Side-chain replacements in a nanobody directed at a Chryseobacterium NIPSNAP family protein

The surface covered by the binder lay across helices, strands and adjoining loops of the target, a NIPSNAP family protein from Chryseobacterium. The binder was a 113-residue nanobody, with three variable loops (CDR1, CDR2 and CDR3) on a supporting framework. All structures and binding outcomes were computed, and none was checked by experiment.

Target sequence: MYEISKENKQIFLDRFRDHALRIMKKYSFTIVSIWESEFNEKTEFVYLLEWKDENVMKTAWQGFMTDKEWKDIKMQTAKQYGNFVNEIEDRILKLTDFSPEKRLLK

Starting nanobody: DVQLQASGGGSVQAGGSLRLSCVASQNILEFPLLGWYRQVPGSQRERVALIIDGGAIIAGSVEGRFTISRDNAKNSIYLQMNNLKPEDSAVYYCRASFGFTYWGQGTQVTVSS

Co-folded model of the target and the binder:
């Protein structure tokens, strides 16, 4: 979950849609769904990832975070528009054996 | 796994300076969030200074007094704290996040009048 600035929300969304999704796929990210919300006057962007295990997750994130194209895009948007991410919260969720789906992607 | 070791805390008179260090067991400098939080007993952890998404955020209460930096060669992040005030007394925690959050063990800062 990302808390983003309300003023620059669309710029963040456009950057994710046009660049982050494509680059994440290069590192074998499995994105289940992507949401936005307004809660307690906070603008939030939420996405759910599915991983085989924690080691696969860590390897993929390391690759994505060190990707030269992605780093350049983040730097350029920060220079042009300032900071638009105020907080990052993440959690590891364990799928229960009574979930309707054993894997969230079709 | 990533381990974060925070150090540099201590006791100082008001108006003094301290430099906190956080050394990571592996390269964290490309993580989307690096920074410092602080906590007074009975309160929630609060943001102090972050390097986040290619930019920096400094809490208003410490703006102009605290500076966050990083050292690629030492795989470390730092918090330079100048003109310290008694209300800055807290346990300071470093954080690194990249889809999983790692916290340092904390370092105590005590500022006396």
């Amino acid at each position: 979950m990302y808390e983003i600035s309300k003023e620059n929300k669309q710029i963040f969304l456009d950057r994710f849609r046009d660049h982050a999704l494509r680059i994440m796929k290069k590192y074998s990210f499995t994105i289940v769904s992507i949401w936005e919300s307004e809660f307690n006057e906070k603008t939030e962007f939420v996405y759910l990832l599915e991983w085989k295990d924690e080691n696969v997750m860590k390897t993929a994130w390391q690759g994505f975070m060190t990707d030269k194209e992605w780093k350049d895009i983040k730097m350029q948007t920060a220079k042009q528009y300032g900071n638009f991410v105020n907080e990052i919260e993440d959690r590891i969720l364990k799928l229960t054996d009574f979930s309707p789906e054993k894997r969230l992607l079709k | 796994d990533v381990q974060l070791q925070a150090s540099g805390g201590g006791s100082v008179q008001a108006g003094g300076s301290l430099r906190l260090s956080c050394v990571a067991s592996q390269n964290i400098l490309e993580f989307p969030l690096l920074g410092w939080y602080r906590q007074v007993p009975g309160s929630q952890r609060e943001r102090v200074a972050l390097i986040i998404d290619g930019g920096a955020i400094i809490a208003g209460s410490v703006e102009g007094r605290f500076t966050i930096s990083r050292d690629n060669a030492k795989n470390s992040i730092y918090l330079q704290m100048n003109n310290l005030k008694p209300e800055d007394s807290a346990v300071y925690y470093c954080r690194a996040s990249f889809g999983f959050t790692y916290w340092g063990q904390g370092t105590q800062v005590t500022v006396s009048s």

Residues were numbered sequentially along each chain, not by an antibody scheme, and belong to the binder unless assigned to the target. Each candidate was made from, and compared with, the best design so far, called the working design.

1. The first candidate carried G99→Y in CDR3. The starting nanobody could not be placed reliably on the target, so the glycine had no assignable partners. Judged against the working design, the candidate's predicted hold was neither firmer nor looser. Its placement was also uncertain, and the tyrosine was not kept.

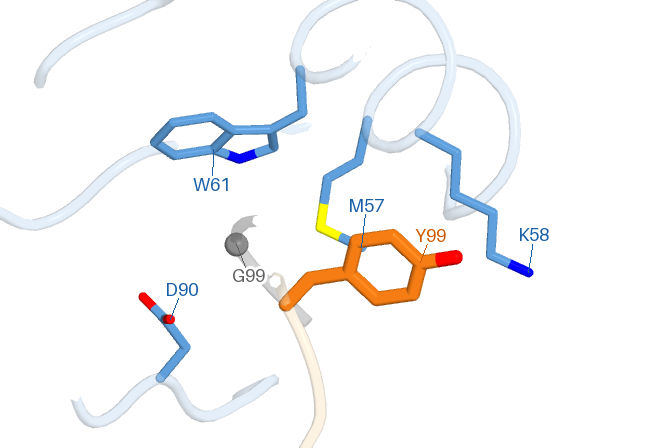
G99→Y, with the old residue in gray, the new side chain in orange, and target M57, K58, W61 and D90 in blue. Each close-up shows one of several predicted models, with close polar atoms joined by dashes; the text counts only contacts that most of the models share.

2. F31→H in CDR1 was combined with R95→I in CDR3, at positions whose contacts were likewise unknown. The predicted outcome was a loss of affinity, and both were discarded. No trustworthy arrangement emerged to show whether the more polar ring or the removal of a positive charge was responsible.

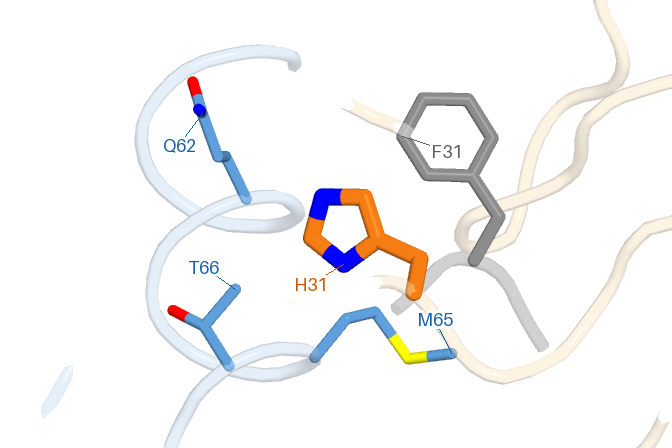
F31→H, shown with target Q62, M65 and T66.

3. I52→H exchanged a branched hydrocarbon in CDR2, with no established partners, for a polar ring. Upon this replacement, the complex was predicted to form about as readily as before. The binder's position remained unresolved, and isoleucine was retained.

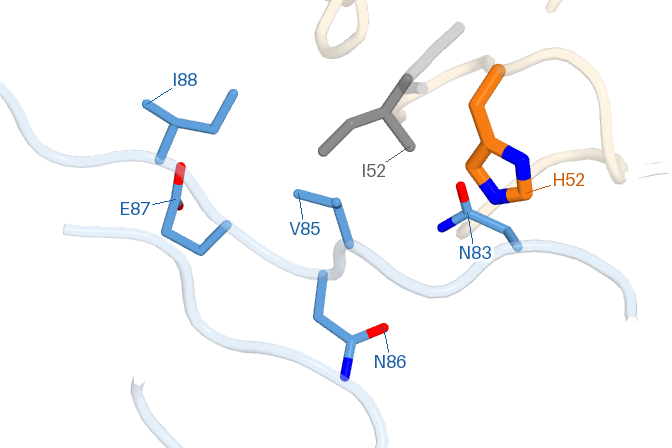
I52→H, shown with target N83 and V85 to I88.

4. F31→W enlarged an aromatic side chain in CDR1, while I52→V shortened an aliphatic one in CDR2; neither original had dependable contacts. On evaluation, this candidate was expected to bind about as strongly as the working design. It offered no reliable structure to interpret and was set aside.

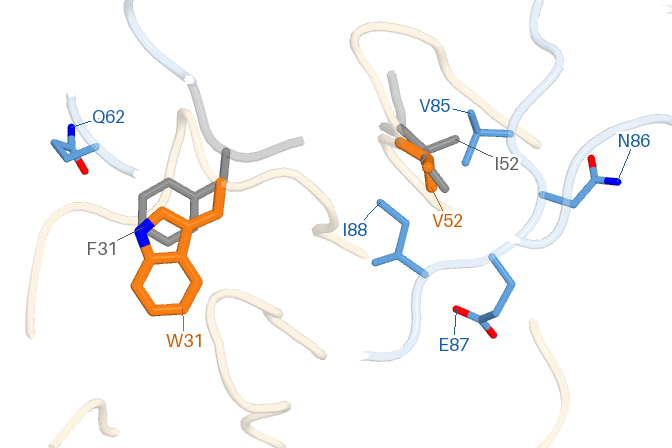
F31→W and I52→V, with target Q62 and V85 to I88.

5. G99→D put a negative charge in place of the CDR3 glycine, whose surroundings were still undefined. The modelled grip on the target was essentially unchanged. Like tyrosine, aspartate left the binder without a settled position, and the starting sequence remained the working design.

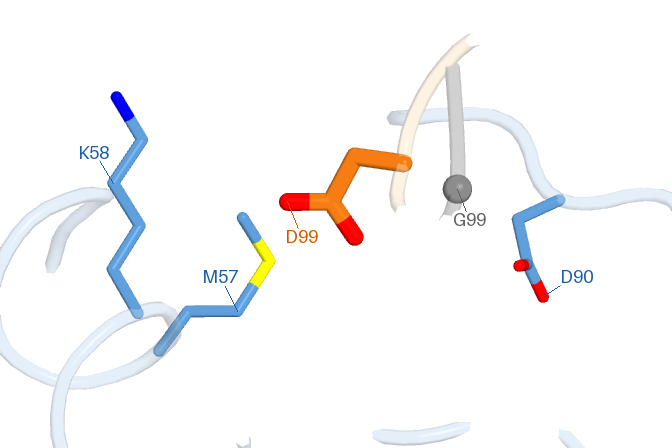
G99→D near target M57, K58 and D90, with the old binder laid onto the new pose.

6. S97→L replaced a small polar CDR3 residue, again without known partners, with a larger hydrophobic one. The prediction was a gain of affinity. The binder could now be placed with confidence, with L97 resting against I88 on a target strand. Burying two aliphatic side chains together probably supplied an anchor that serine could not, and L97 entered the working design.

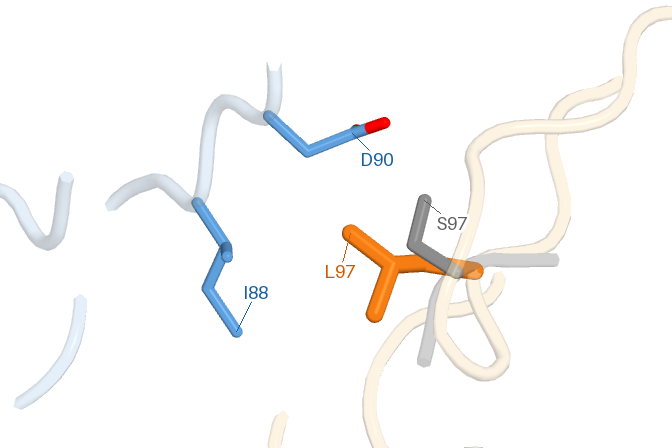
S97→L, shown with target I88 and D90.

7. E30→N and P32→Q were made together in CDR1. E30 had lain against target K71 and formed a salt bridge with it, while P32 had contacted target M65. With these replacements, the complex was predicted to form more readily. N30 hydrogen-bonded to target K71 and leaned on target T66; Q32 kept the methionine contact and added a hydrogen bond to target Y2. The neutral amides apparently more than repaid the lost ion pair, although their contributions could not be separated. Both were carried forward.

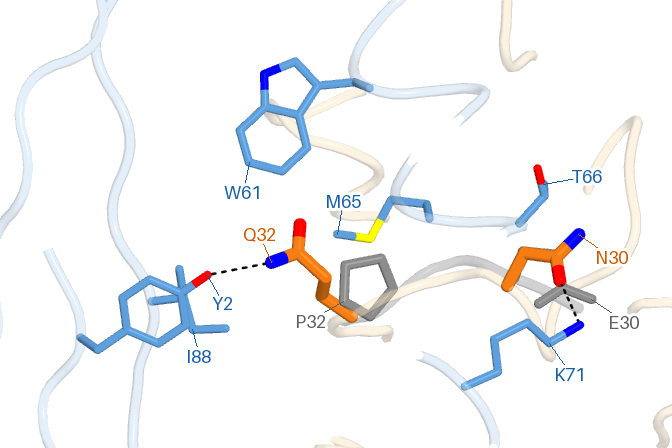
E30→N and P32→Q, with target Y2, W61, M65, T66, K71 and I88.

8. L97→R introduced a positive charge where leucine had met target I88. This candidate was computed to bind more weakly than the working design. R97 still reached target I88 and formed a close salt bridge with target D90, and I52 gained contact with target E87, but R95 lost its own bridge to that aspartate. The new arginine may merely have taken its neighbour's partner while placing charge at a site better suited to hydrocarbon. Leucine stayed.

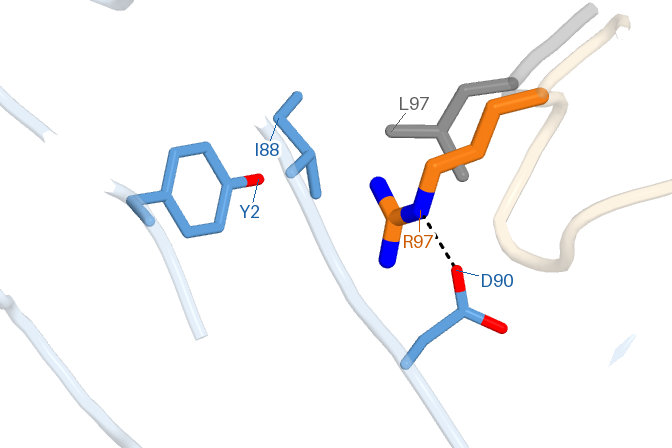
L97→R, shown with target Y2, I88 and D90.

9. D53→E in CDR2 accompanied F98→L in CDR3. D53 had only grazed target A78, N83, F84 and V85, whereas F98 had rested on target Q62 and M65. Relative to the working design, the predicted hold was far firmer. E53 formed a salt bridge with target R15, and L98 added target W61 to the existing partners. Elsewhere, Q26 gained a hydrogen bond to target Q62, Q32 met target W61, and L97 met target D90. Glutamate's extra methylene plausibly brought its charge within reach, and leucine may have fitted the helix better than a rigid ring. Neither was tested alone, and both were adopted.

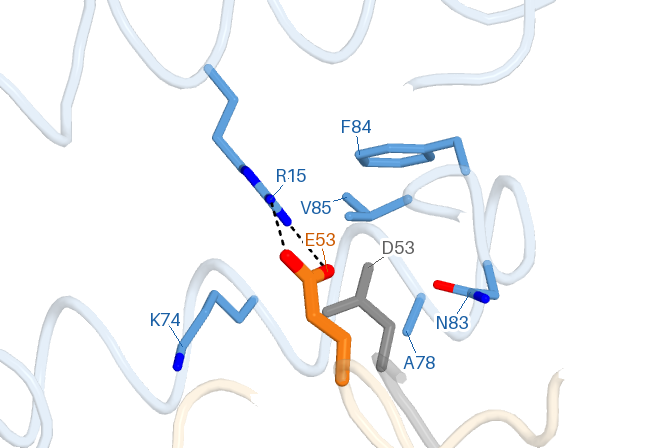
D53→E, with target R15, K74, A78, N83, F84 and V85.

10. I57→T in CDR2 was paired with L97→G. I57 had brushed target N83, V85 and N86, while L97 had pressed against target I88 and D90. The predicted result was a large loss of affinity. T57 made the same faint contacts, but G97 had no persistent partner. Q32 shifted from target W61 to I88 and L98 left target Q62, while new contacts of L50 with target E87 and I52 with target I88 did not compensate. Removing the leucine anchor and making the loop more flexible seemed the likelier cause, although threonine could have contributed. Neither was kept.

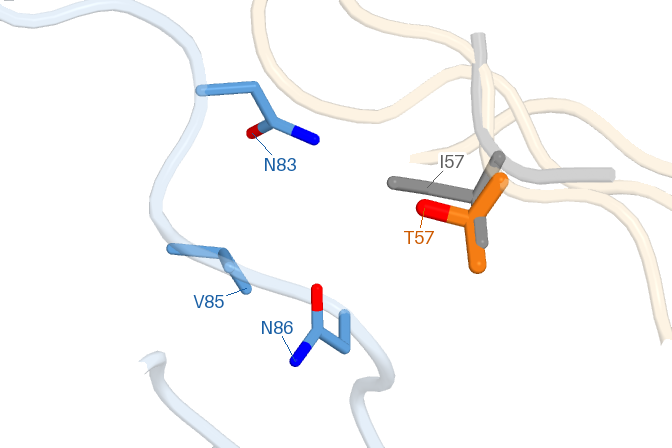
I57→T, shown with target N83, V85 and N86.

11. L33→V shortened a CDR1 residue lying on target I88, and I57→M altered the side chain that skimmed target N83, V85 and N86. After both replacements, the modelled complex formed about as readily. V33 preserved its contact, and the new methionine only grazed target N86. Framework R47 gained a salt bridge to target E3 and contact with target E87, and E53 met target V85. These additions brought no evident benefit, and the working design stood.

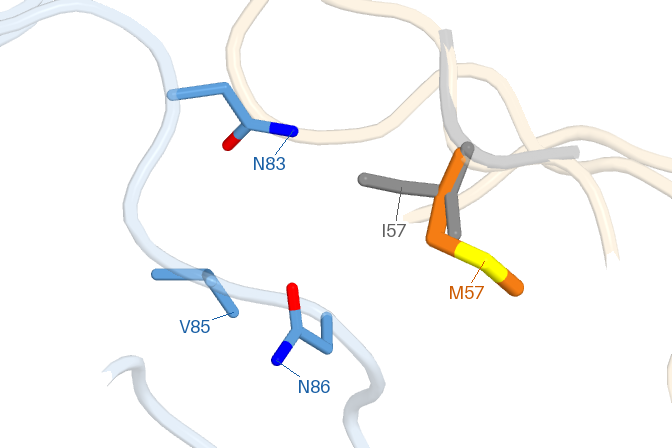
The binder's I57→M, with target N83, V85 and N86.

12. I57→L moved the branch point of the same side chain, at the fringe of target N83, V85 and N86. When evaluated, this binder matched the working design in predicted strength. L57 settled against target N86, while I52 gave up that residue for target I88. The exchange suggested that contacts had simply been redistributed, and the replacement was not taken up.

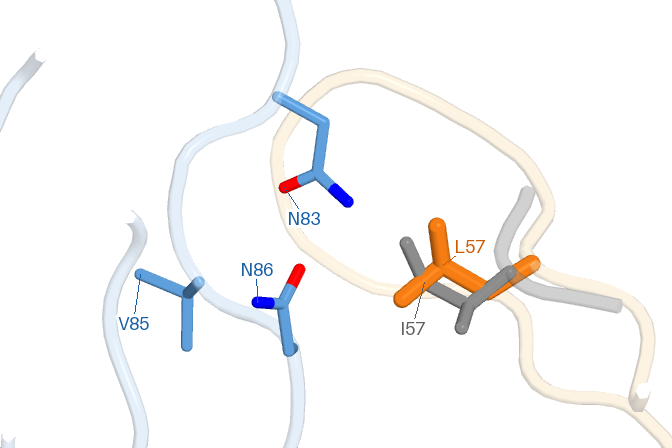
I57→L, shown with target N83, V85 and N86.

13. I52→L changed a residue that had lain against target V85 and N86. Compared with the working design, the computed hold was neither tighter nor slacker. L52 contacted target V85 and I88, while target N83 gained hydrogen bonds from the backbone of binder G54 and G55 and contact with binder I57. CDR2 seemed able to sit in several comparable ways, and I52 was retained.

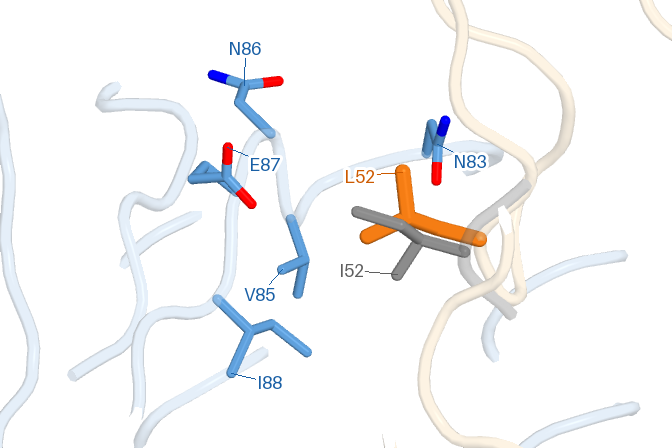
I52→L, shown with target N83 and V85 to I88.

14. L98→W and F100→G redistributed bulk within CDR3. L98 had touched target W61, Q62 and M65, and F100 had covered target M57 and I92. A loss of affinity was predicted. W98 lacked the contact with target W61, G100 scarcely reached target D90, and Q26 lost its hydrogen bond to target Q62, although I52 met target I88 and E53 met target K74. Uncovering a hydrophobic patch was probably costly, and tryptophan, like phenylalanine before it, may have fitted position 98 poorly. The pair was dropped.

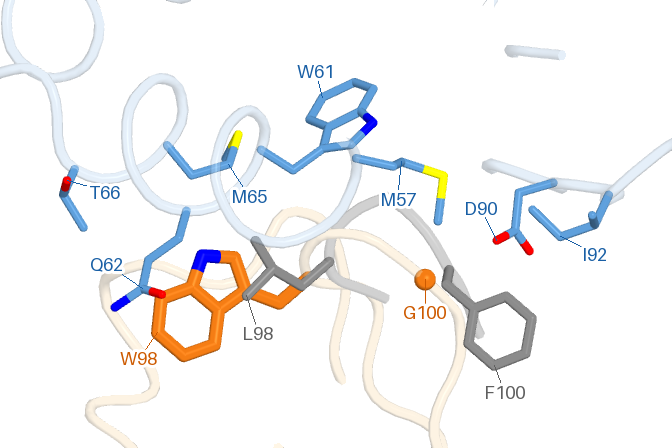
L98→W and F100→G, with target M57, W61, Q62, M65, T66, D90 and I92.

15. I52→E and Y102→E introduced two acids. I52 had contacted target V85 and N86, and Y102 in CDR3 had lightly touched target K58. With both in place, the complex was expected to form about as readily. E52 lay against target N83 and hydrogen-bonded to it and to the backbone of target F84, while E102 found no lasting partner. E53 traded its bridge to target R15 for contact with target K74 and M75, L50 met target E87, and L98 left target W61. Gains and losses appeared to cancel, and neither acid was kept.

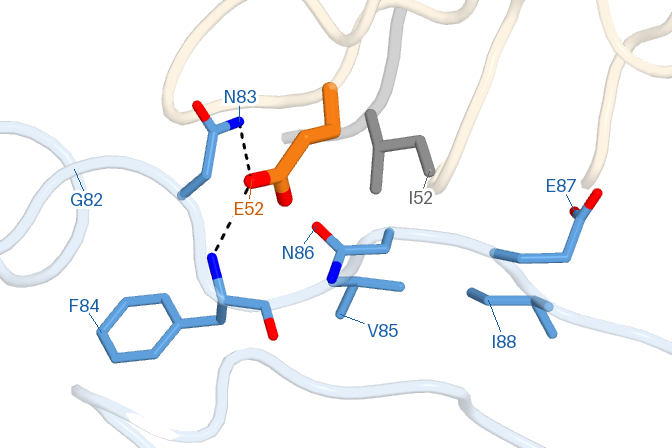
I52→E, shown with target residues G82 to I88.

16. L29→D and F31→L were combined in CDR1, where L29 had lacked a stable contact and F31 had only brushed target M65. This candidate was predicted to bind more strongly than the working design. D29 grazed target K71, and L31 remained marginal to target M65; E53 gained contact with target K74, while L33 left target I88. Attraction between aspartate and the nearby lysine may have helped, but such light contacts did not explain the gain. Both replacements were carried forward.

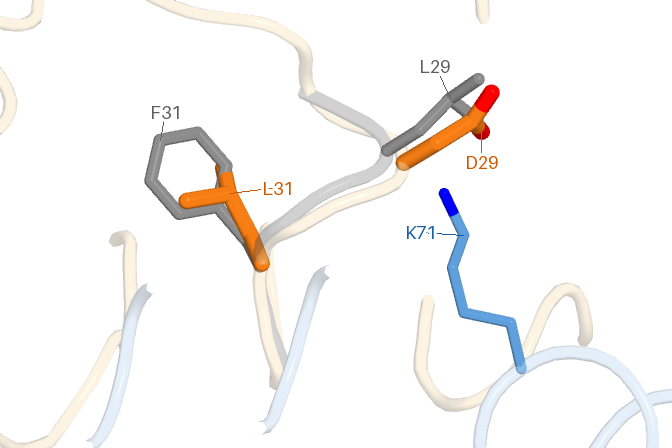
L29→D and F31→L, shown with target K71.

17. E53→Y placed an aromatic ring where glutamate had bridged to target R15 and rested on target K74. Judged against the working design, the predicted hold was looser. Y53 contacted target K74 and V85 but could not form the ion pair. This site probably preferred a long acidic side chain, although candidate 15, which kept E53, had lost the same bridge without net cost amid other changes. Glutamate was retained.

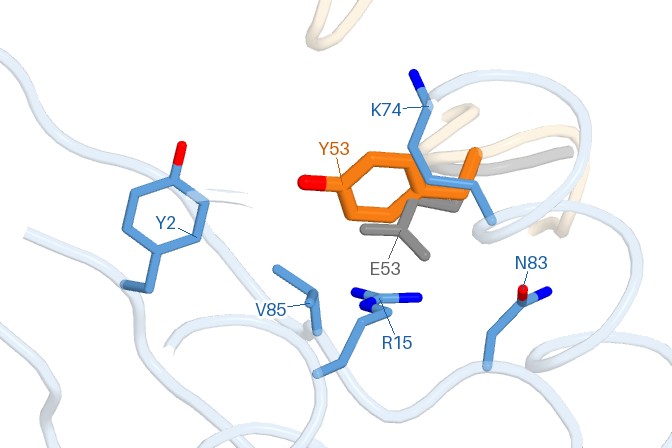
E53→Y, with target Y2, R15, K74, N83 and V85.

The best design overall was candidate 16, carrying L29→D, E30→N, F31→L, P32→Q, D53→E, S97→L and F98→L. Its predicted binding was far better than that of the starting nanobody, and its interface was modelled with confidence.

Final sequence: DVQLQASGGGSVQAGGSLRLSCVASQNIDNLQLLGWYRQVPGSQRERVALIIEGGAIIAGSVEGRFTISRDNAKNSIYLQMNNLKPEDSAVYYCRALLGFTYWGQGTQVTVSS

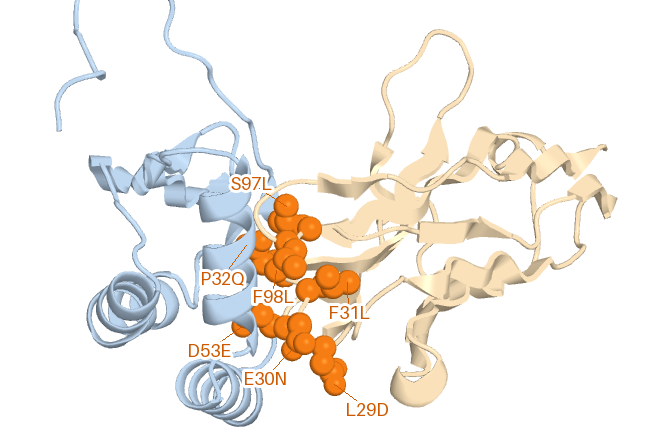
The whole final complex, with the target in pale blue, the binder in pale orange, and side chains that differ from the start as orange spheres.

Taken together, the predictions favoured hydrophobic CDR3 side chains spanning the target's strand and helix: L97 on target I88, L98 on target W61 and M65, and F100 on target M57 and I92. Only the benefit of L97 was isolated by single replacements. Polar contacts flanked these residues, with R95 bridging to target E87 and D90 and T101 hydrogen-bonding to the latter. The framework also took part, through a salt bridge from D1 to target K58 and hydrogen bonds from Y37 to target E87 and from R47 to the backbone of target N86.

Around this centre, the favoured design offered amides at positions 26, 30 and 32 to target Q62, K71 and Y2, respectively, and a long acid at 53 to target R15 and K74. D29 and L31 were preferred as a pair, while positions 52 and 57 accepted several side chains without predicted gain. The predictions argued against serine or arginine at 97 and tyrosine at 53. On the less direct evidence of paired replacements, they also favoured keeping R95 and avoiding glycine at 97 or 100 and large aromatic rings at 98.